User: The target is a bacterial ribose-5-phosphate isomerase.

Target sequence: MKIAVINETSAADRNADILAALEGRGHEIFNVGMTKNGTKPELFYTHTGLMTAILLNLKRVDFVVGGCGTGQGYLDSAMQYPGVFCGHILNALDAWLFTQINGGNCISLALNQGYGWAADVNLRFIFDRIFSVESGSGYPAHRKEPQKAARLKLEEISSLSHRSMAEIIEVLPDDVVLPALEYPGMKPFIEIESLEDPALRAAFQKRLKY

Starting minibinder: DVLNIDWEELLKHAPPSERRMYEAFIDYMEAMAEDSGDDSLNDLSLDQVEEAYQRAYDLYYGRR

Here is the predicted structure of the unmutated complex.
């Protein structure tokens, strides 16, 4: 699976622990966001939520590991965009249930809550539970089909209840779009010039003044 | 020296498959210089240049 890790300024010190817990599981891992609290340029969860939505909607990655101090701000931010299905994950049980029932393509970690000096162990347990099960396989087992039907309905709702990503990029404030798109490595990672969708390509070019 | 390279000319002639990695590399170097309060890439240490390169490489190819 292609997995992006996107940390924001309040909890980016956990970036190395997240990477170490993801490595060795057969995934391709893309470290897109901050790696240390308070470094410049700075990303807030309003920026990393948009970065999450861009990468998922462009299918540049299959899954995003994000969060913030509480995980709530990042969750709210990421879920404002079409095609983002994010779970708030405090522990291994949350990770297992979310993966089984909801599937999802994003998790929000509460990286300043309960991580302490055993953060590496907690993250390993969380990722063990996400990657030890088939996404969307259902729980309890007899609920698999109604849970799948609900996921498909949520995909439909998401596509109908949001503007297109092109429209979103055009209308969002500069202080959200520019920090997200201009973050080091982001432009070459999304390959703006090679995007097949001309409206989306034009929206990015207009905001970056290509 | 990395800083004596004409990056614009290098990118113009780089294979498309590698151009994105070099663009990310330049981005990370510029960010490191700005974060350190430096005015140019000439102030970066060899360790900083190697770190920026490794991060760009990992972003383009993915970590395992």
């Amino acid at each position: 699976m292609k997995i992006a890790v996107i940390n924001e300024t309040s909890a980016a010190d956990r970036n190395a622990d997240i990477l170490a817990a993801l490595e060795g599981r057969g995934h391709e891992i893309f470290n897109v966001g901050m790696t240390k609290n308070g470094t410049k340029p700075e990303l807030f969860y309003t920026h990393t939520g948009l970065m999450t939505a861009i990468l998922l909607n462009l299918k540049r990655v299959d899954f995003v590991v994000g969060g913030c101090g509480t995980g709530q701000g990042y969750l709210d931010s990421a879920m404002q965009y079409p095609g983002v299905f994010c779970g708030h994950i405090l522990n291994a049980l949350d990770a297992w249930l979310f993966t089984q029932i909801n599937g999802g393509n994003c998790i929000s970690l509460a990286l300043n809550q309960g991580y302490g000096w055993a953060a590496d162990v907690n993250l390993r347990f969380i990722f063990d539970r996400i990657f030890s099960v088939e996404s969307g396989s259902g729980y309890p087992a007899h609920r698999k089909e109604p849970q799948k039907a609900a996921r498909l309905k949520l995909e439909e709702i998401s596509s109908l209840s949001h503007r297109s990503m092109a429209e979103i990029i055009e209308v969002l404030p500069d202080d959200v779009v520019l920090p997200a798109l201009e973050y080091p490595g982001m432009k070459p990672f999304i390959e703006i010039e090679s995007l097949e969708d001309p409206a989306l390509r034009a929206a990015f070019q207009k905001r970056l003044k290509y | 020296d990395v800083l004596n390279i004409d990056w614009e000319e290098l990118l113009k002639h780089a294979p498309p498959s590698e151009r994105r990695m070099y663009e990310a590399f330049i981005d990370y170097m510029e960010a490191m210089a700005e974060d350190s309060g430096d005015d140019s890439l000439n102030d970066l240490s060899l360790d900083q240049v190697e770190e920026a390169y490794q991060r760009a490489y990992d972003l383009y190819y993915g970590r395992r």

All structures and binding outcomes here are predictions, with no affinity measurements behind them.

What does A24→Q do in the binder's second helix?

Expert: Predicted binding is greatly reduced. A24 only grazes target G185 and P188, and with glutamine the binder has no reliable placement. The longer side chain probably lacks room there.

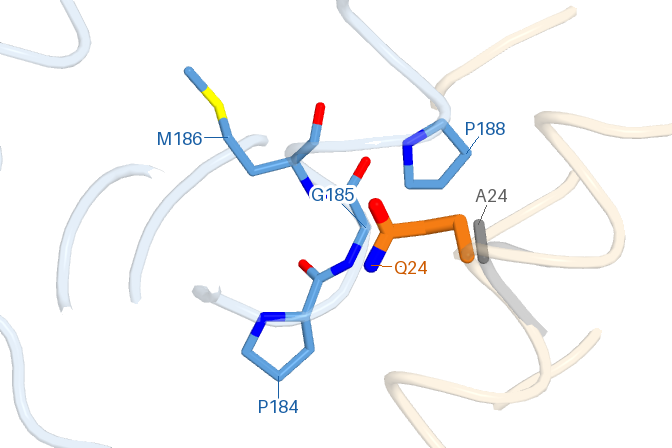
A24→Q near target P184, G185 and P188, with the old side chain gray, the new one orange and target residues blue. Here and below, any dashes link polar atoms that lie close in one sampled model; some don't hold up in repeat predictions, and the text doesn't count them.

User: What about R63→N + R64→H in the binder's tail?

Expert: This pair sharply reduces predicted binding. R63 contacts target L19, forms a salt bridge with target E23 and pairs backbones with target I29, while R64 meets target G24 and E28. The variant has no dependable pose, perhaps because the tail loses positive charge beside those glutamates.

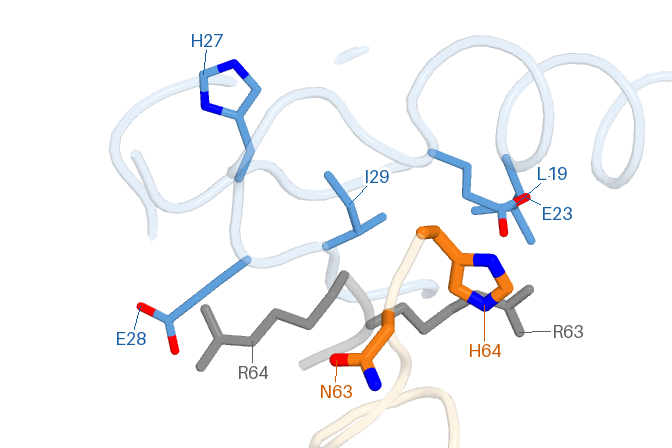
R63→N + R64→H with target L19, E23, E28 and I29.

User: And A24→M + Y28→Q, both in helix 2?

Expert: Predicted binding is much reduced, and no clear binding mode emerges. Y28 normally rests against target P184. Losing that ring or crowding target G185 and P188 with methionine could each be responsible.

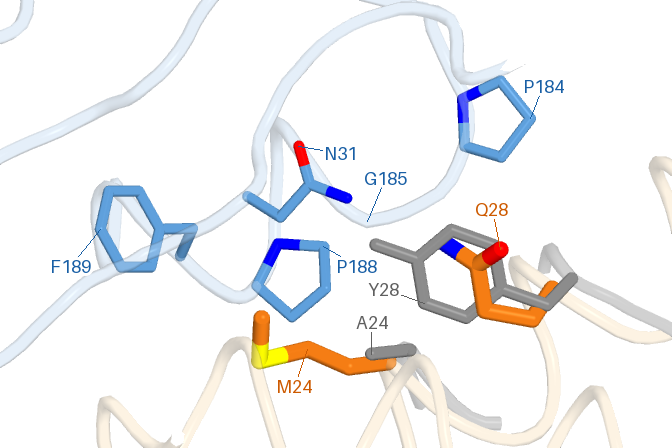
A24→M + Y28→Q overlaid on the earlier pose, near target P184, G185 and P188.

User: How does R20→E + A31→L fare in the same helix?

Expert: It reduces predicted binding severely. R20 lies against target P188 and forms a salt bridge with target E191, while A31 touches target P184. The new contacts are uncertain, but glutamate may repel E191, and leucine may be too bulky.

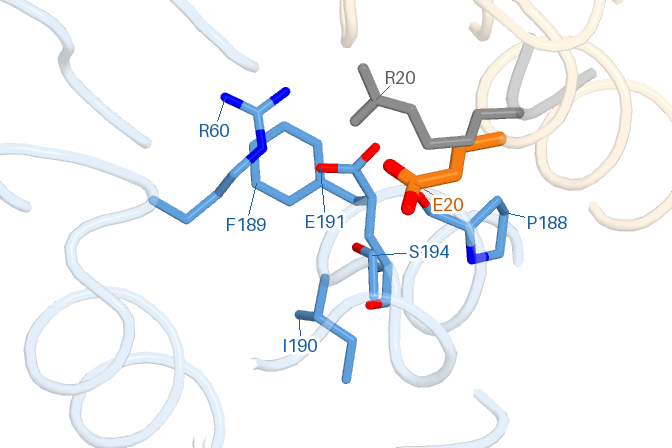
R20→E overlaid on the earlier pose, near target R60, P188 and E191.

User: What happens with E23→N + L59→F?

Expert: Predicted binding is strongly reduced, leaving no trustworthy complex. Binder E23, in helix 2, leans on target P188. L59, in helix 3, nestles among target V32, G185 and F189. Phenylalanine may overfill that hydrophobic site, though its effect is not isolated.

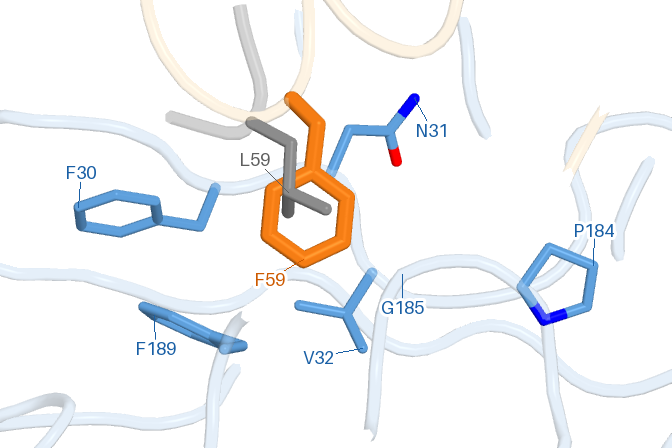
L59→F among target V32, G185 and F189.

User: And R55→I + G62→L?

Expert: The result is a large reduction in predicted binding. From helix 3, R55 hydrogen-bonds to the backbone of target N31 and G33, which an isoleucine side chain cannot do. G62, in the tail, skims target I29 and F30, where leucine might crowd. Either could explain why the variant finds no settled position.

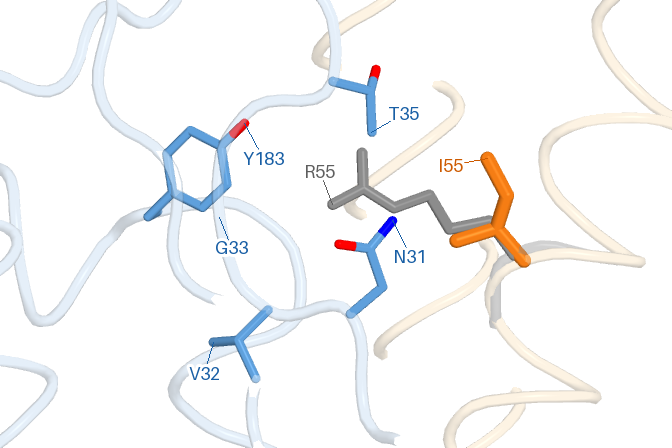
R55→I overlaid on the earlier pose, near target N31, V32 and G33.

User: What of R55→S + R64→Q?

Expert: Predicted binding is heavily reduced, so the start remains the running best. The variant's pose is unresolved. Serine is probably too short to reach the target backbone as R55 does, and glutamine removes a positive charge beside target E28.

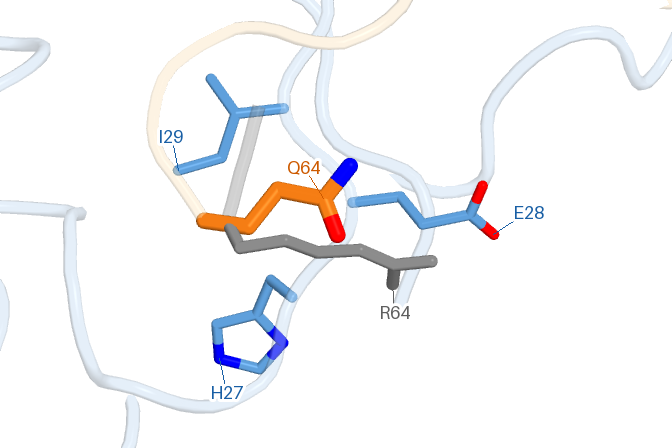
R64→Q with target H27, E28 and I29.

User: How about D1→G + D27→S?

Expert: Predicted binding is improved, making this the running best. Binder position 1 has no lasting target contact as either residue. In helix 2, S27 keeps aspartate's contact with target P184 and its hydrogen bond to the backbone of target G185, while binder D35 loses its bond to the backbone of target K40. The contacts don't explain the gain, although a neutral serine may be easier to bury than aspartate.

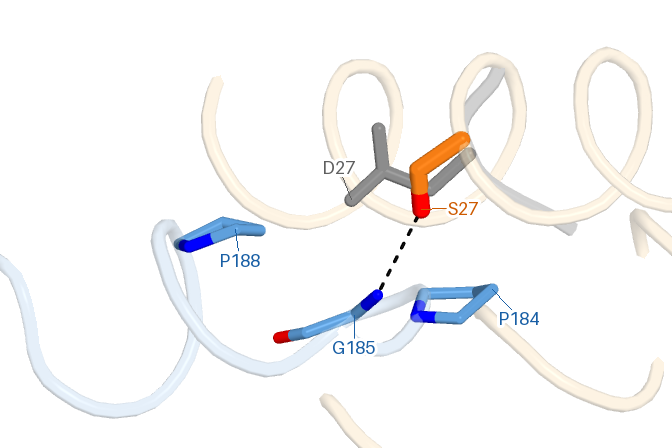
D27→S beside target P184, G185 and P188.

User: On that background, what does L59→A + R63→P do?

Expert: It greatly reduces predicted binding, and the binder cannot be placed reliably. Alanine probably leaves a gap against target V32 and F189. Proline lacks both the charge to pair with target E23 and a backbone NH, which may matter for bonding to target I29.

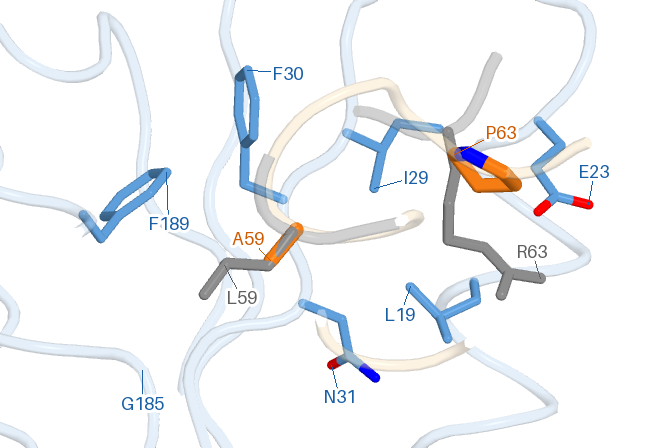
L59→A + R63→P overlaid on the earlier pose, near target E23, I29 and F189.

User: And Y28→L alone?

Expert: Predicted binding is sharply reduced. Tyrosine lies against target P184, whereas leucine yields no convincing complex. Aromatic rings often stack well on proline, so this site seems to want more than hydrophobicity, which also fits the glutamine variant.

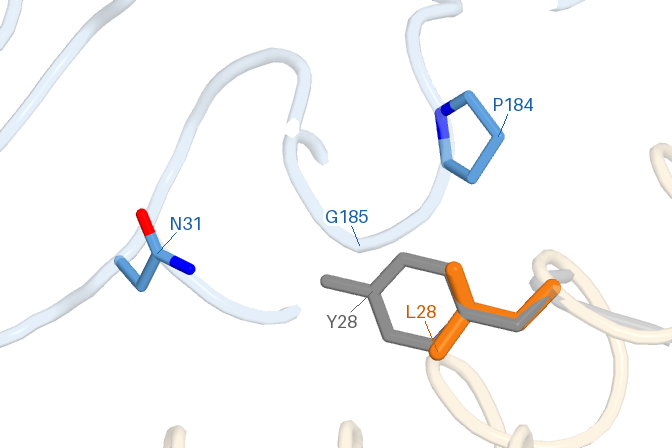
Y28→L overlaid on the earlier pose, near target N31, P184 and G185.

User: What comes of S17→E + R63→P?

Expert: A steep reduction in predicted binding follows, with no well-defined pose. S17, in helix 2, makes no persistent target contact. That casts suspicion on proline disrupting the tail's hold on target L19, E23 and I29, without clearing the glutamate.

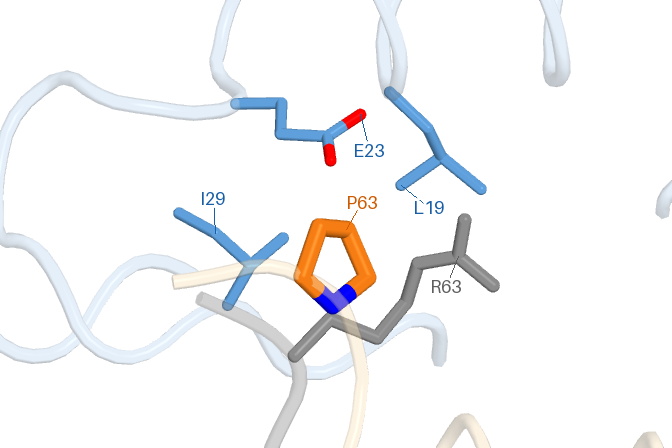
R63→P with target L19, E23 and I29.

User: What does Y60→L do in helix 3?

Expert: It improves predicted binding and joins the running best. Tyrosine only brushes target F30, whereas leucine settles against target P188. Binder A24 also gains contact with that proline, binder Y28 reaches target G185, and binder R20 trades its packing against P188 for a hydrogen bond to that residue's backbone. The smaller side chain may let both helices seat more closely.

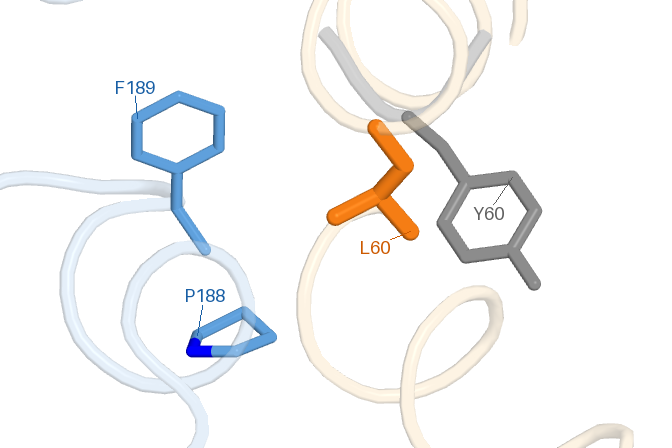
Y60→L beside target P188 and F189.

User: And S27→A?

Expert: Predicted binding is reduced. Alanine still touches target P184 but loses the hydrogen bond to the backbone of target G185. Aspartate and serine both make that bond, suggesting that small size alone is not what suits this position.

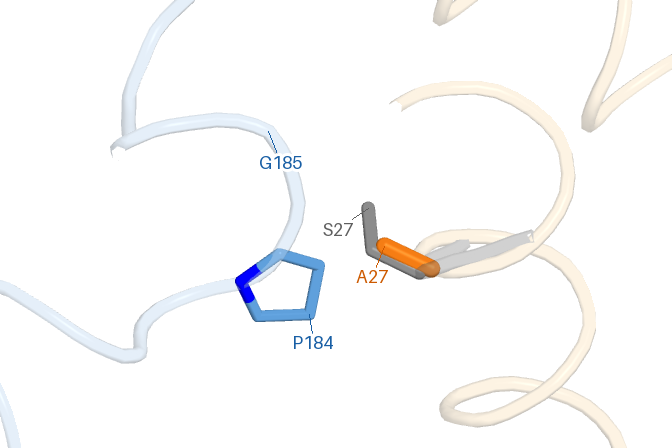
S27→A beside target P184 and G185.

User: How does M32→I + R63→A compare?

Expert: It reduces predicted binding. Binder position 32, in helix 2, stays off the interface. A63 keeps the backbone pairing with target I29 but loses the salt bridge to target E23, a plausible cause. Elsewhere, binder L60 loses its packing against target P188, and binder R20 gains a bond to the backbone of target F189.

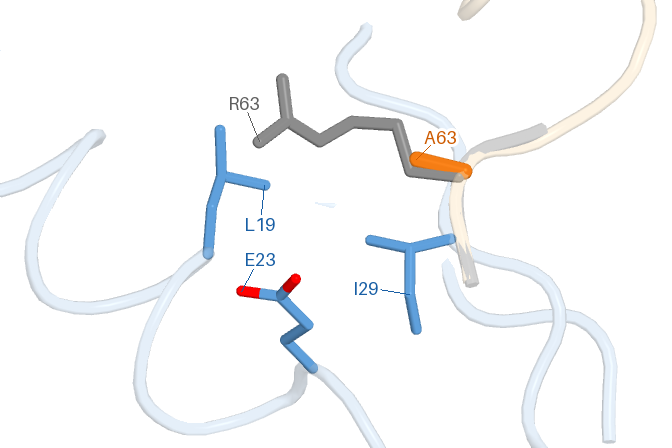
R63→A with target L19, E23 and I29.

User: What about A24→L + R64→I?

Expert: Predicted binding is drastically reduced, and the interface becomes uncertain. In the running best, A24 sits against target P188 and R64 forms a salt bridge with target E28. Leucine may crowd the proline, as suspected for other large residues there, while isoleucine cannot pair with glutamate.

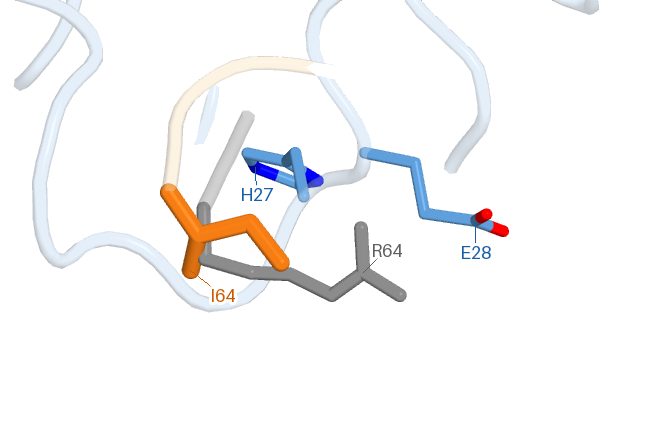
R64→I beside target H27 and E28.

User: And D38→L + Y61→H?

Expert: With these, predicted binding is improved, and both are carried into the running best. Binder position 38 lies in a loop with no regular target contact before or after. In helix 3, H61 only grazes target E28 and F30, as tyrosine does, and binder L60 loosens against target P188. The contacts leave the gain unexplained, and neither mutation can be credited alone.

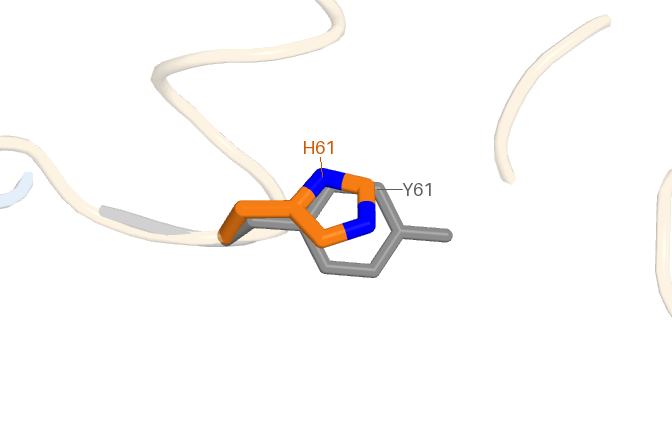
Y61→H, with no target residue near enough to draw.

User: What is the effect of L59→K + G62→S?

Expert: Predicted binding is greatly reduced, with no credible docking. Lysine would put a charge into the hydrophobic site formed by target V32 and F189. Serine could also restrict the tail's backbone near target I29 and F30.

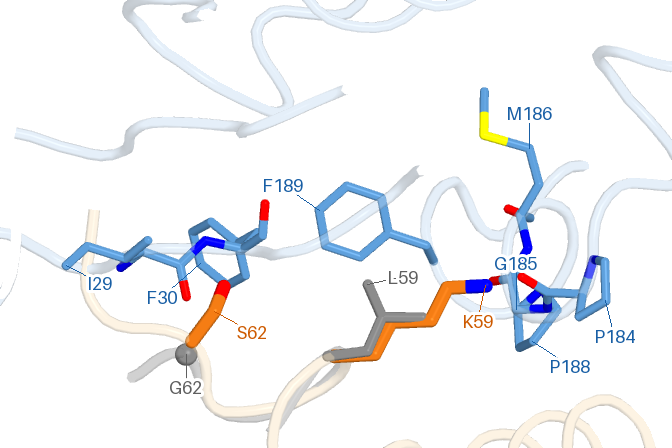
L59→K + G62→S overlaid on the earlier pose, near target I29, F30, G185 and F189.

User: And L60→A + R64→K?

Expert: This variant reduces predicted binding. K64 keeps the backbone bond to target G24 and the salt bridge with target E28, but no longer lies snugly against that glutamate. A60 gives up leucine's faint contacts with target F30, R60, P188 and F189. Binder R63 gains packing against target I29, but binder R20 and A24 lose interactions with target P188, and binder L59 with target V32. The fit seems looser, through either mutation or both.

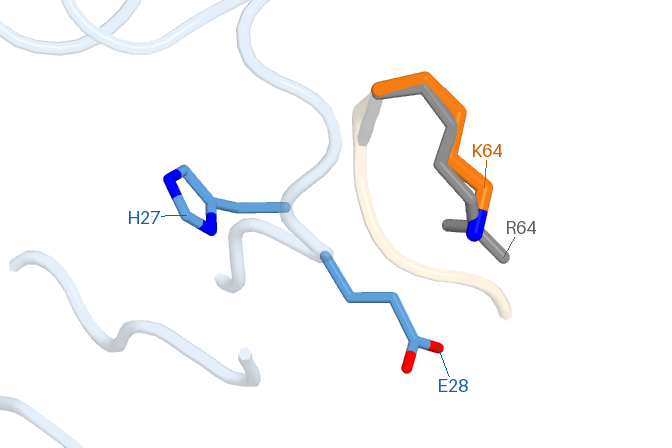
R64→K beside target H27 and E28.

User: Which design ranks highest overall?

Expert: The one carrying D1→G + D27→S + D38→L + Y60→L + Y61→H. Its predicted binding is greatly improved over the start, and its interface is modelled with confidence.

Its sequence: GVLNIDWEELLKHAPPSERRMYEAFISYMEAMAEDSGLDSLNDLSLDQVEEAYQRAYDLLHGRR

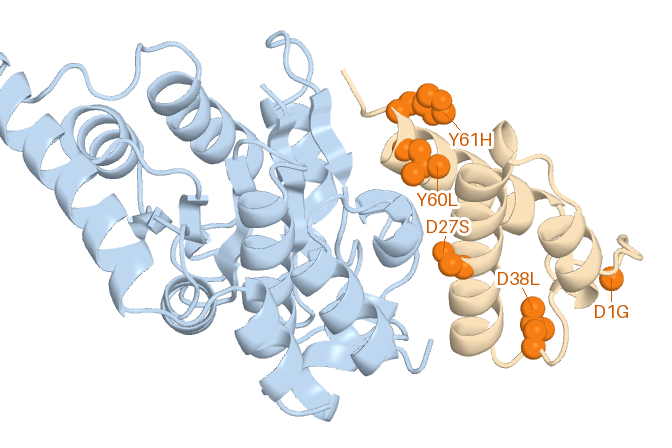
The whole final complex, with the target pale blue, the binder pale orange and side chains that differ from the start as orange spheres.

User: What does this target want from a binder?

Expert: The predictions favor a helix fitted closely over target P184, G185 and P188. On the binder, that means a small A24, a small hydrogen-bonding S27 and an aromatic Y28, flanked by E23 and A31. Binder R20 pairs with target E191, and binder D35 reaches target T39 and K40.

In helix 3, they favor R55 for bonding to the backbone of target N31 and G33, L59 for the hydrophobic site at target V32 and F189, and leucine over tyrosine at position 60. In the tail, R63 and R64 combine backbone hydrogen bonds with salt bridges to target E23 and E28.

Single mutations argue against glutamine at binder position 24, alanine at 27 and leucine at 28. Paired mutations, whose evidence is less direct, suggest also avoiding other bulky residues at 24, negative charge at 20, shorter side chains at 55, a change of size or charge at 59, and loss of either tail arginine, particularly to proline at 63.